# Designing a nanobody against a bacterial cupin domain

A tryptophan on a β-strand is the landmark of this site, with other aromatic rings and several glutamates around it. The target is a bacterial (S)-ureidoglycine aminohydrolase cupin domain-containing protein, and the binder is a nanobody. Every structure and binding effect here is computed rather than measured.

Target sequence: MPTVNDITVQKPTEREITHCQTWPIWTCGVSEFEWEYTQTEKCLIIEGRVTISDNPDSGQTVSFGPGDFVVLPDRLKCFWKVTEPVKKHYNFQ

Starting nanobody: QVQLVESGGGLVQAGGSLRLSCAASGRLFRSLDMGWFRQAPGKERDIVAAIRALDGSTYYADSVKGRFTISRDNAKNTVYLQMNSLKPEDTAVYYCNANQPGYPFDSGLYSWGQGTQVTVSS

The two are predicted to dock like this:
């Protein structure tokens, strides 16, 4: 069972940036929501800031922001906290 | 995993009304952007209406604006499509769709219901 420790956050290569720009756009204002993945999602963050935790109240967290390439694994159950409005490219595997 | 069950379809005369319901299972309903799509024979599945989980904002296809209303009831984990002034061209299988917040309404990503038939006779 994956946890937030299985989320990867990396700076992408130039090739990866170019490829991600062909992907559709996701936007989300300041908010919080629970989610569970049924496919792996790859994202390039353009704007905003997110903190993801395993549980709403506590637990380990992972944060990311502009310029980050993020992989959210299949079967992850998590809580999203959007602290600055987000714009990202996304692709489901 | 969210499961979606549509109901309320049927046969109705032109000018009539129907209300479709989509009941969602599971704990994620309050996080779900919900939508109604339809597919007529020989056509692609098209978005009809959608509602955002986080702010309740709505979208309607031009062909249904002023006639259809989408709404949600978080207490009942249910989304509705009120369809008024029905026309024969509204005849289709209507599908409920659920997405994570923020994806384009017509992305069709997370979960689909089985569909309910709406037939509008002249």
């Amino acid at each position: 069972m994956p946890t937030v420790n299985d989320i990867t956050v990396q700076k992408p290569t130039e090739r990866e940036i170019t490829h991600c720009q062909t992907w559709p756009i996701w936007t989300c204002g300041v908010s919080e929501f629970e989610w569970e993945y049924t496919q792996t999602e790859k994202c390039l963050i353009i704007e905003g800031r997110v903190t993801i935790s395993d549980n709403p109240d506590s637990g380990q967290t992972v944060s990311f922001g502009p310029g980050d390439f993020v992989v959210l694994p299949d079967r992850l159950k998590c809580f999203w906290k959007v602290t600055e409005p987000v714009k990202k490219h996304y692709n489901f595997q | 995993q969210v499961q979606l069950v549509e109901s309320g379809g049927g046969l109705v005369q032109a000018g009539g009304s129907l209300r479709l319901s989509c009941a969602a299972s599971g704990r994620l309903f309050r996080s779900l952007d919900m939508g109604w799509f339809r597919q007529a024979p020989g056509k692609e599945r098209d978005i009809v209406a959608a509602i955002r989980a986080l702010d309740g904002s709505t979208y309607y296809a031009d062909s249904v604006k002023g006639r259809f209303t989408i709404s949600r009831d978080n207490a009942k984990n249910t989304v509705y499509l009120q369809m008024n002034s029905l026309k024969p061209e509204d005849t289709a299988v209507y599908y409920c769709n659920a997405n994570q917040p923020g994806y384009p309404f017509d992305s069709g990503l997370y979960s689909w219901g089985q569909g309910t038939q709406v037939t509008v006779s002249s």

Numbering is sequential along each chain, not by an antibody scheme. The tryptophan is target W35. The nanobody's CDR1 loop lies along target E34 to E36, while its CDR3 reaches from W35 across to target W26, Y90 and F92. Each trial mutates the parent sequence, meaning the best design so far, and is compared with it.

## Trial 1: N99I and Y110T

In CDR3, N99 grazes target W35 and Y110 rests against it. The pair is expected to hurt, and the variant cannot be placed reliably on the target. Losing an aromatic neighbour of W35 is a plausible cause, though the branched isoleucine could also contribute.

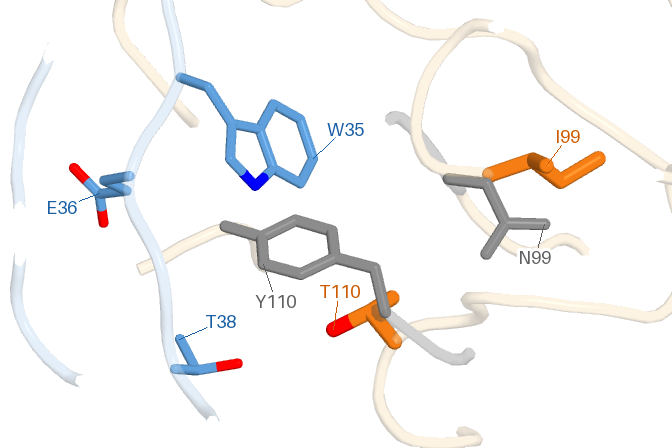
N99I and Y110T on the parent's pose, with old side chains gray, new ones orange, and target W35, E36 and T38 blue. In every panel, a dashed line is a polar contact in that particular model; a bond that most other predictions lack is treated as absent in the text.

## Trial 2: M34I

Binder M34, in CDR1, makes no consistent contact with the target. Isoleucine here is expected to help, so it joins the parent sequence. It makes no steady contact either, but binder Q100 shifts its hydrogen bond from target W35 to Y37. This position usually faces a nanobody's core, so the benefit may come from how it supports the loops.

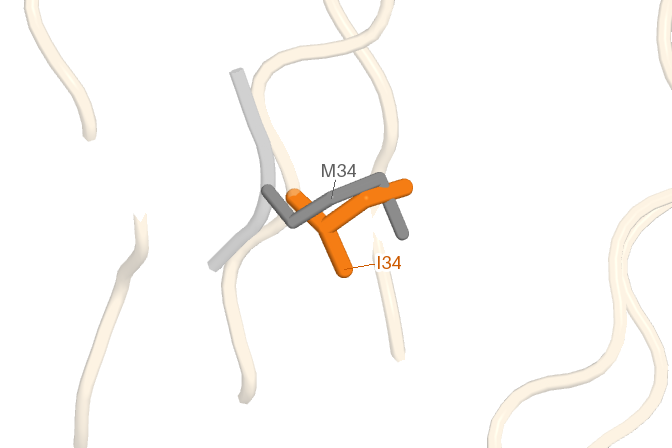
M34I, with no target residue close enough to be drawn.

## Trial 3: Q100L and P101V

These CDR3 residues both lie against target F33 and W35. Q100 also hydrogen-bonds to target Y37, and the P101 backbone to W26. Changing both is expected to hurt. The backbone bond survives, but L100 keeps only W35, while V101 and binder Y110 lose that ring. The missing polar contact or a looser loop without proline could be responsible.

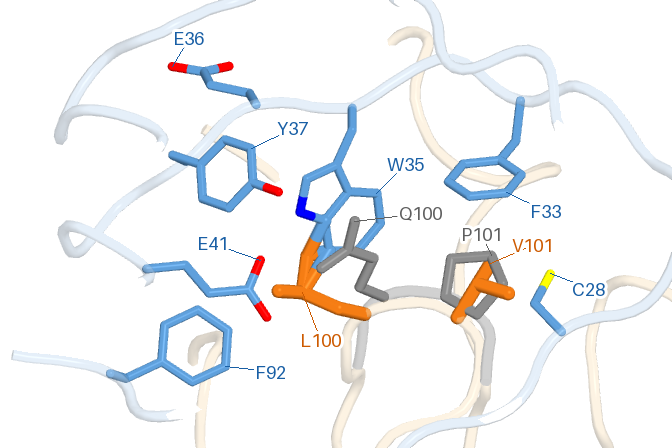
Q100L and P101V among target residues including F33, W35 and Y37.

## Trial 4: R27L and P101D

R27 in CDR1 forms a salt bridge with target E34, and P101 sits against target F33 and W35. These mutations are expected to hurt badly, leaving no dependable binding geometry. Either could be costly, since one removes a charge pair and the other puts a carboxylate beside aromatic rings, where shedding its water is poorly repaid.

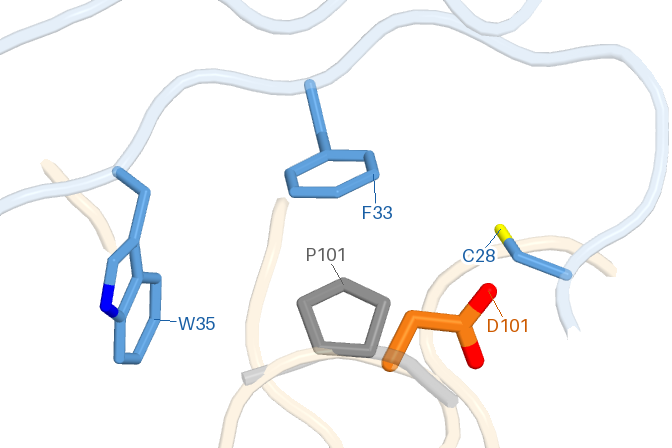
P101D on the parent's pose, beside target C28, F33 and W35.

## Trial 5: S31E and Q100R

Binder S31 in CDR1 hydrogen-bonds to the backbone of target E34, while Q100 meets target F33, W35 and Y37. The combination is expected to hurt greatly, and its placement is uncertain. Long charged side chains probably fit poorly here, and the new glutamate may also be repelled by E34.

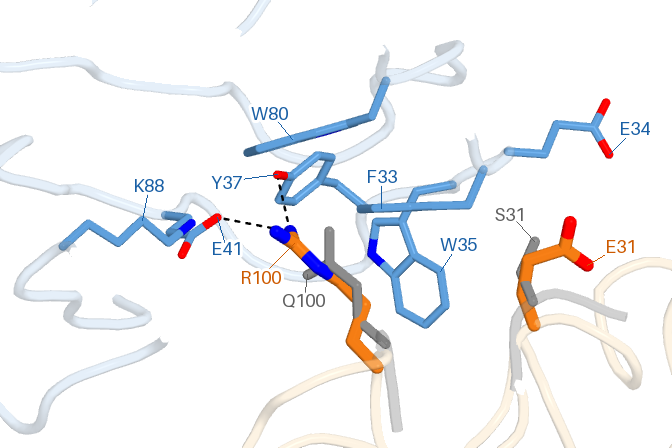
S31E and Q100R with target residues including F33, E34, W35 and Y37.

## Trial 6: S31Q

This time the serine bonded to target E34's backbone changes alone. Glutamine is expected to hurt severely, and no convincing complex emerges. Because glutamine is neutral, charge cannot be the whole problem at this position. The close approach to the target strand seems to require a short side chain.

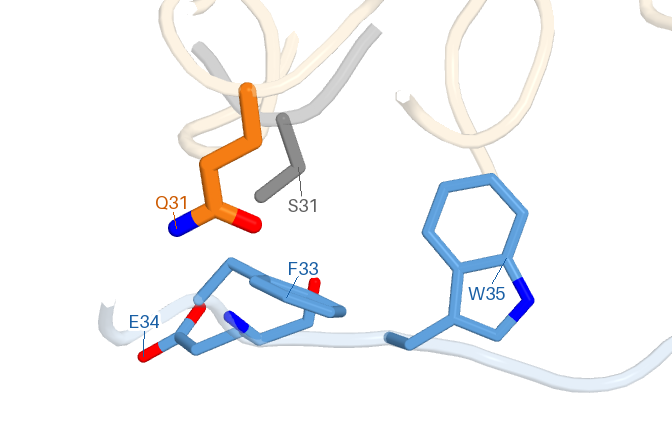
S31Q next to target F33, E34 and W35.

## Trial 7: G102P

G102 in CDR3 only brushes target W26 and T27. Proline is expected to hurt a great deal, with the nanobody's position left unresolved. Such light contacts hardly explain that. More likely the turn needs glycine's backbone freedom or its amide hydrogen, both of which proline lacks.

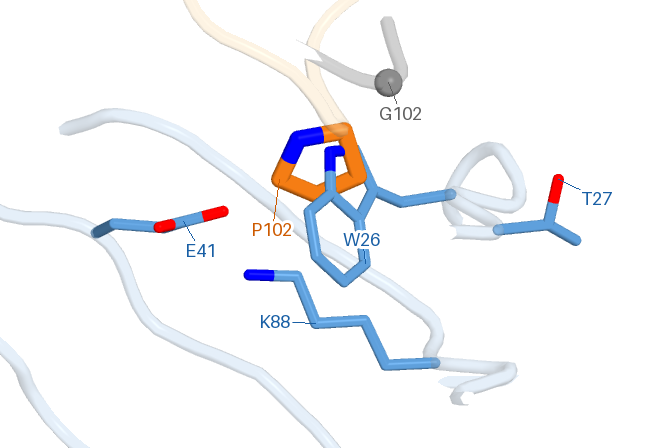
G102P on the parent's pose, near target W26, T27, E41 and K88.

## Trial 8: L54N and Y103W

L54 in CDR2 touches target F33. Y103 in CDR3 nestles among target W26, Y90 and F92 and hydrogen-bonds to E41. Together the mutations are expected to hurt heavily, and no pose can be trusted. Tryptophan is bulkier and lacks tyrosine's hydroxyl, while asparagine offers F33 less nonpolar surface, so both are suspects.

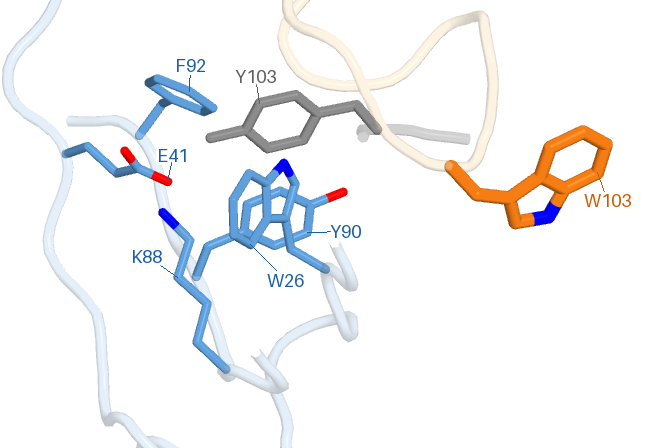
Y103W on the parent's pose, among target W26, E41, K88, Y90 and F92.

## Trial 9: N99A and S107L

Within CDR3, N99 skims target W35 and S107 has no lasting target partner. This pair is expected to help, and both mutations are carried forward.

L107 now lies against target F92, while A99 makes no steady contact. Elsewhere, binder R27 gains a salt bridge to target E36, binder S31 reaches W35, and Y103 adds a hydrogen bond to target K88. Binder Q1 lets go of target T38, and Q100 of F33 and Y37. Covering F92 with leucine is an attractive explanation, but the smaller alanine may also let the loop settle differently.

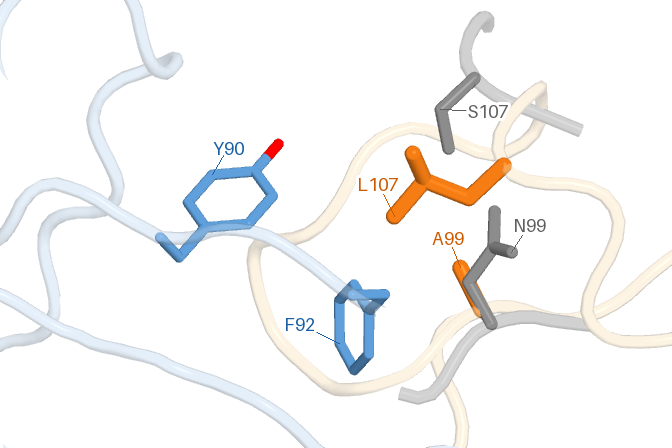
N99A and S107L near target Y90 and F92, with the old binder laid onto the new pose.

## Trial 10: Y103S

Binder Y103 contacts target W26, Y90 and F92 and hydrogen-bonds to E41 and K88. Shrinking it to serine is expected to hurt sharply, and the complex becomes ill-defined. Serine keeps a hydroxyl, but presumably can neither fill the space between the rings nor reach the charged partners.

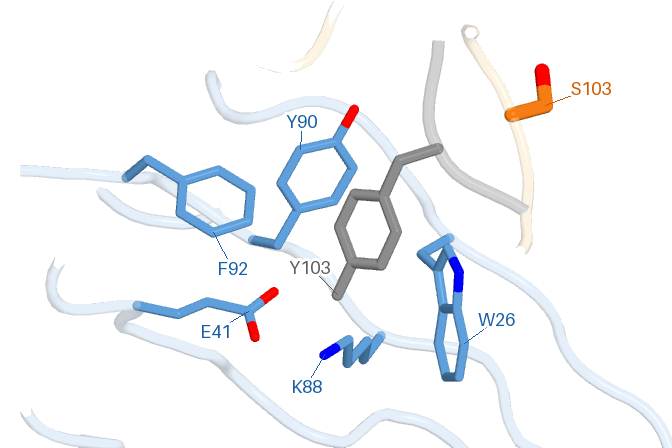
Y103S on the parent's pose, with target W26, E41, K88, Y90 and F92.

## Trial 11: L54F and A99Y

L54 leans on target F33, whereas A99 has no regular target contact. Placing aromatic rings at both positions is expected to hurt badly. With no reliable pose, the cause is a guess: tyrosine may crowd the base of CDR3, or phenylalanine may be too large beside F33.

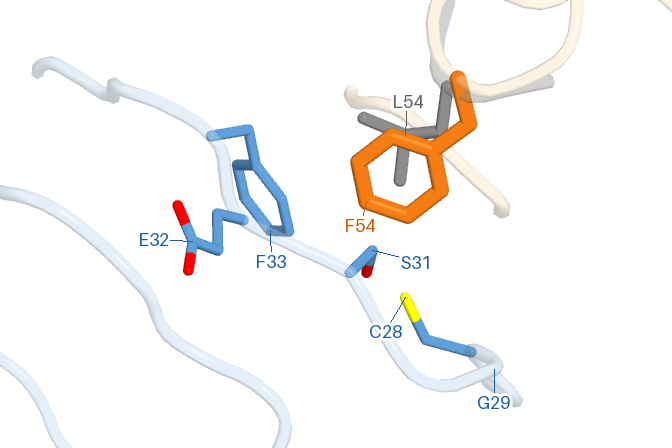
L54F on the parent's pose, near target residues including S31, E32 and F33.

## Trial 12: L28Y

L28 in CDR1 stretches along target E34, W35 and E36. This single mutation is expected to hurt greatly. Tyrosine retains only E34, and the neighbouring binder R27 loses its salt bridges to E34 and E36. The larger ring probably pushes this part of the loop out of alignment with the strand.

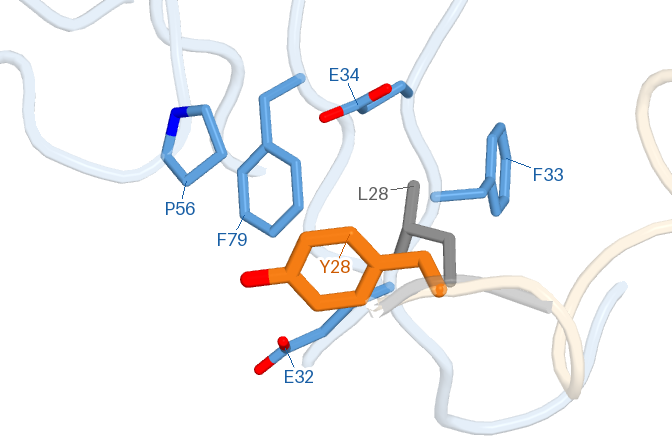
L28Y near target residues including E32, F33 and E34, with the old binder laid onto the new pose.

## Trial 13: Q100F and G102K

In the current parent sequence, Q100 rests on target W35 and G102 lightly meets W26. The double mutation is expected to hurt severely and yields no credible arrangement. Losing glycine may again disturb the turn, although the added bulk of phenylalanine cannot be separated from that effect.

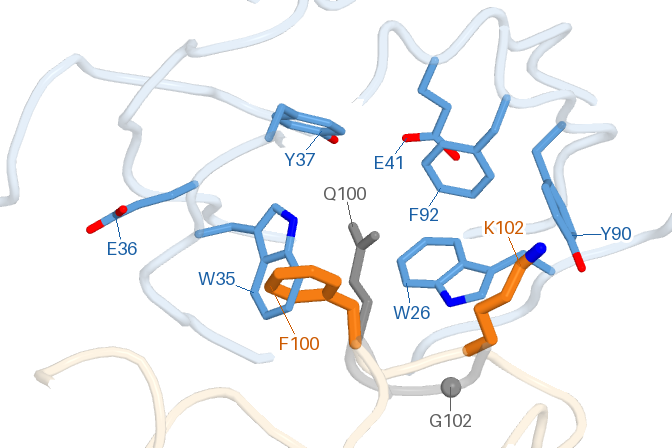
Q100F and G102K on the parent's pose, with target residues including W26, W35 and Y37.

## Trial 14: L54I and P104S

L54 contacts target F33, and P104 in CDR3 just reaches target Y90. These changes are expected to hurt a great deal. Yet I54 keeps F33 and adds target S31, and S104 still grazes Y90, so the contacts do not explain the result. Lost loop rigidity is one possibility.

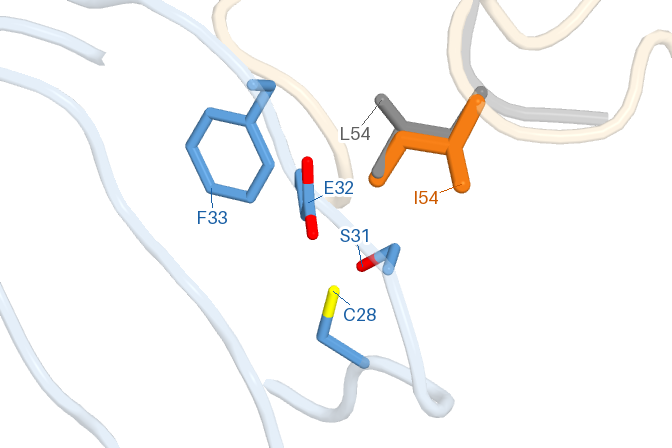
L54I beside target C28, S31, E32 and F33.

## Trial 15: R52S and L109P

R52 in CDR2 has no stable target contact, while L109 in CDR3 currently lies against target W35. Replacing them is expected to hurt. S52 remains unengaged, P109 meets target T38 instead of W35, and binder L107 gains target Y90. Proline may distort the end of CDR3, or R52 may have an indirect structural role.

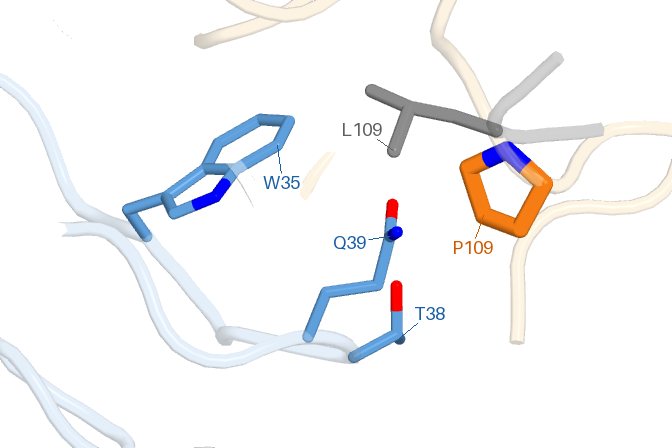
L109P with target W35, T38 and Q39.

## Trial 16: L28I and Q100P

L28 spans target E34 to E36, and Q100 sits against W35. The two mutations are expected to help, and both enter the parent sequence.

Each new residue keeps its predecessor's partners. The gains appear nearby: binder R27 hydrogen-bonds to the backbone of target W35, binder S31 meets target F33, and L109 reaches target Q39. Proline may hold CDR3 in a suitable shape, and isoleucine may seat CDR1 more snugly, but neither is tested alone.

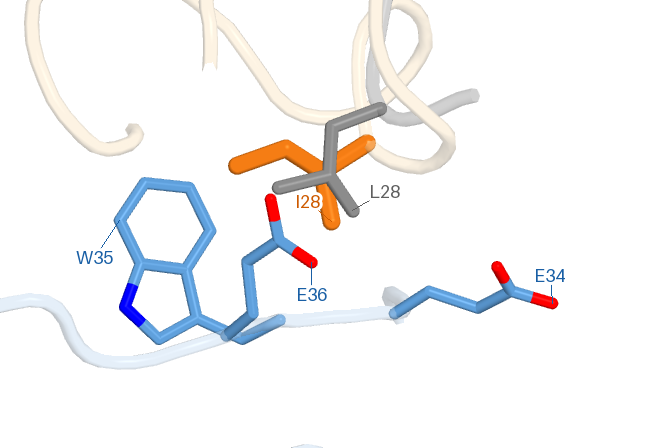
L28I alongside target E34, W35 and E36.

## Trial 17: L54I and L109R

L54 touches target F33, and L109 now lies against target Q39 and F92. This pairing is expected to hurt heavily, with no well-defined complex. Arginine brings charge to a nonpolar contact and isoleucine changes the shape presented to F33, so either could contribute.

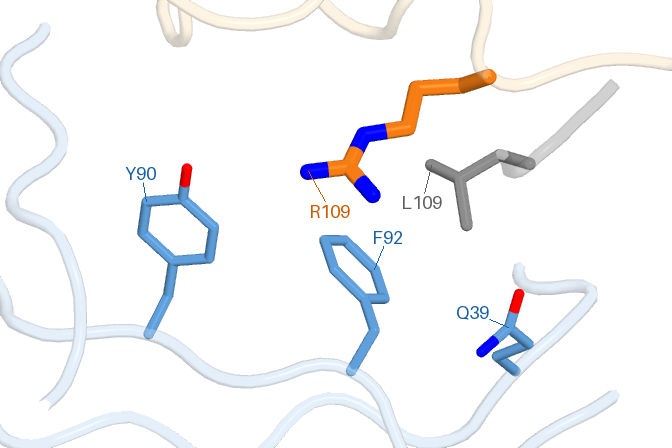
L109R on the parent's pose, near target Q39, Y90 and F92.

## Trial 18: L109R

Here L109, the neighbour of target Q39 and F92, changes by itself. Arginine alone is expected to hurt badly. It hydrogen-bonds to Q39 but gives up F92. Over in CDR1, R27 loses its bonds to target W35 and E36, and I28 loses E34. The new polar contact apparently cannot offset a wider unseating, and this mutation could suffice to explain the previous trial.

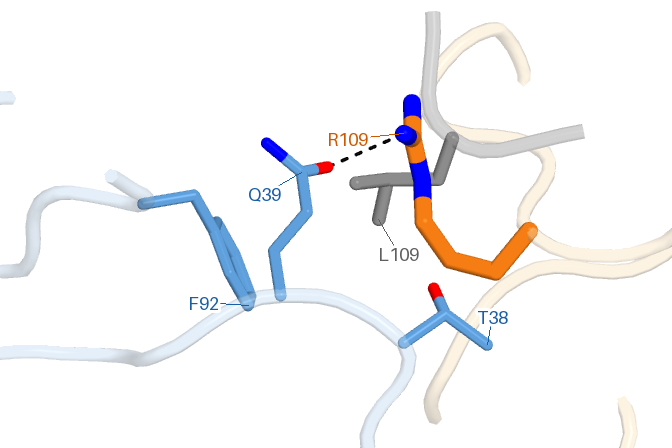
L109R beside target T38, Q39 and F92.

## Trial 19: R27F and Y103W

R27 holds target E36 and the backbone of W35, while Y103 sits among target W26, Y90 and F92, bonded to E41 and K88. Swapping both is expected to hurt greatly, and the binding mode becomes uncertain. The likely loss is polar chemistry, since phenylalanine cannot form a salt bridge and tryptophan cannot reproduce tyrosine's hydroxyl bonds.

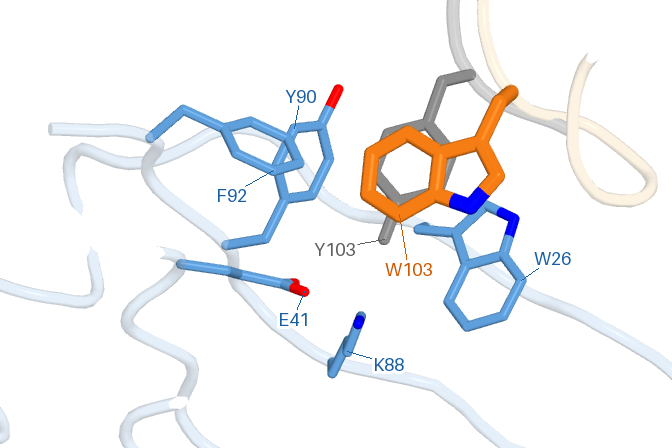
Y103W with target W26, E41, K88, Y90 and F92.

## What this target wants from a binder

The best design comes from trial 16 and carries L28I, M34I, N99A, Q100P and S107L. It is predicted to bind far better than the start, with a confidently modelled interface.

Final nanobody: QVQLVESGGGLVQAGGSLRLSCAASGRIFRSLDIGWFRQAPGKERDIVAAIRALDGSTYYADSVKGRFTISRDNAKNTVYLQMNSLKPEDTAVYYCNAAPPGYPFDLGLYSWGQGTQVTVSS

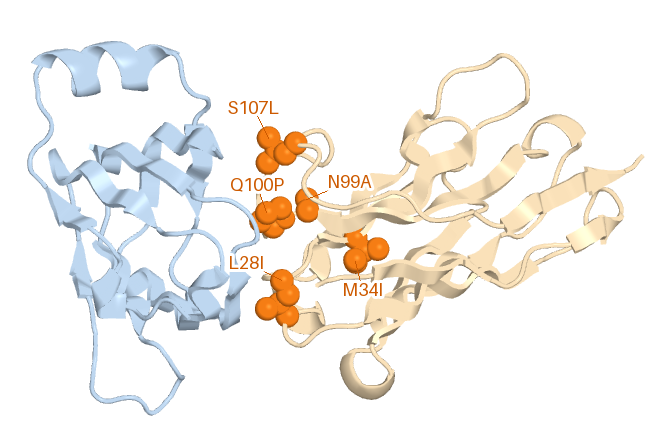
The final complex, with the target pale blue, the binder pale orange and side chains that differ from the start as orange spheres.

Along the target strand from F33 to E36, the predictions favor a close-fitting CDR1: arginine at binder position 27 to pair with a glutamate, an aliphatic side chain at 28, and a small serine at 31. Binder L32, P100 and P101 cover target W35, and binder L54 meets F33. Away from direct contact, isoleucine is favored at binder position 34, and a small residue appears suitable at 99.

On the target patch of W26, Y90 and F92, the predictions favor tyrosine at binder position 103, whose ring meets the aromatics while its hydroxyl can reach E41 and K88. Glycine precedes it, and leucines at 107 and 109 cover F92.

The clearest things to avoid, each predicted from a single mutation, are a bulky ring at binder position 28, a longer side chain at 31, proline at 102, a small residue at 103 and arginine at 109. Preferences at 27, 54, 99, 100, 101 and 107 are more tentative, because those positions change only alongside others.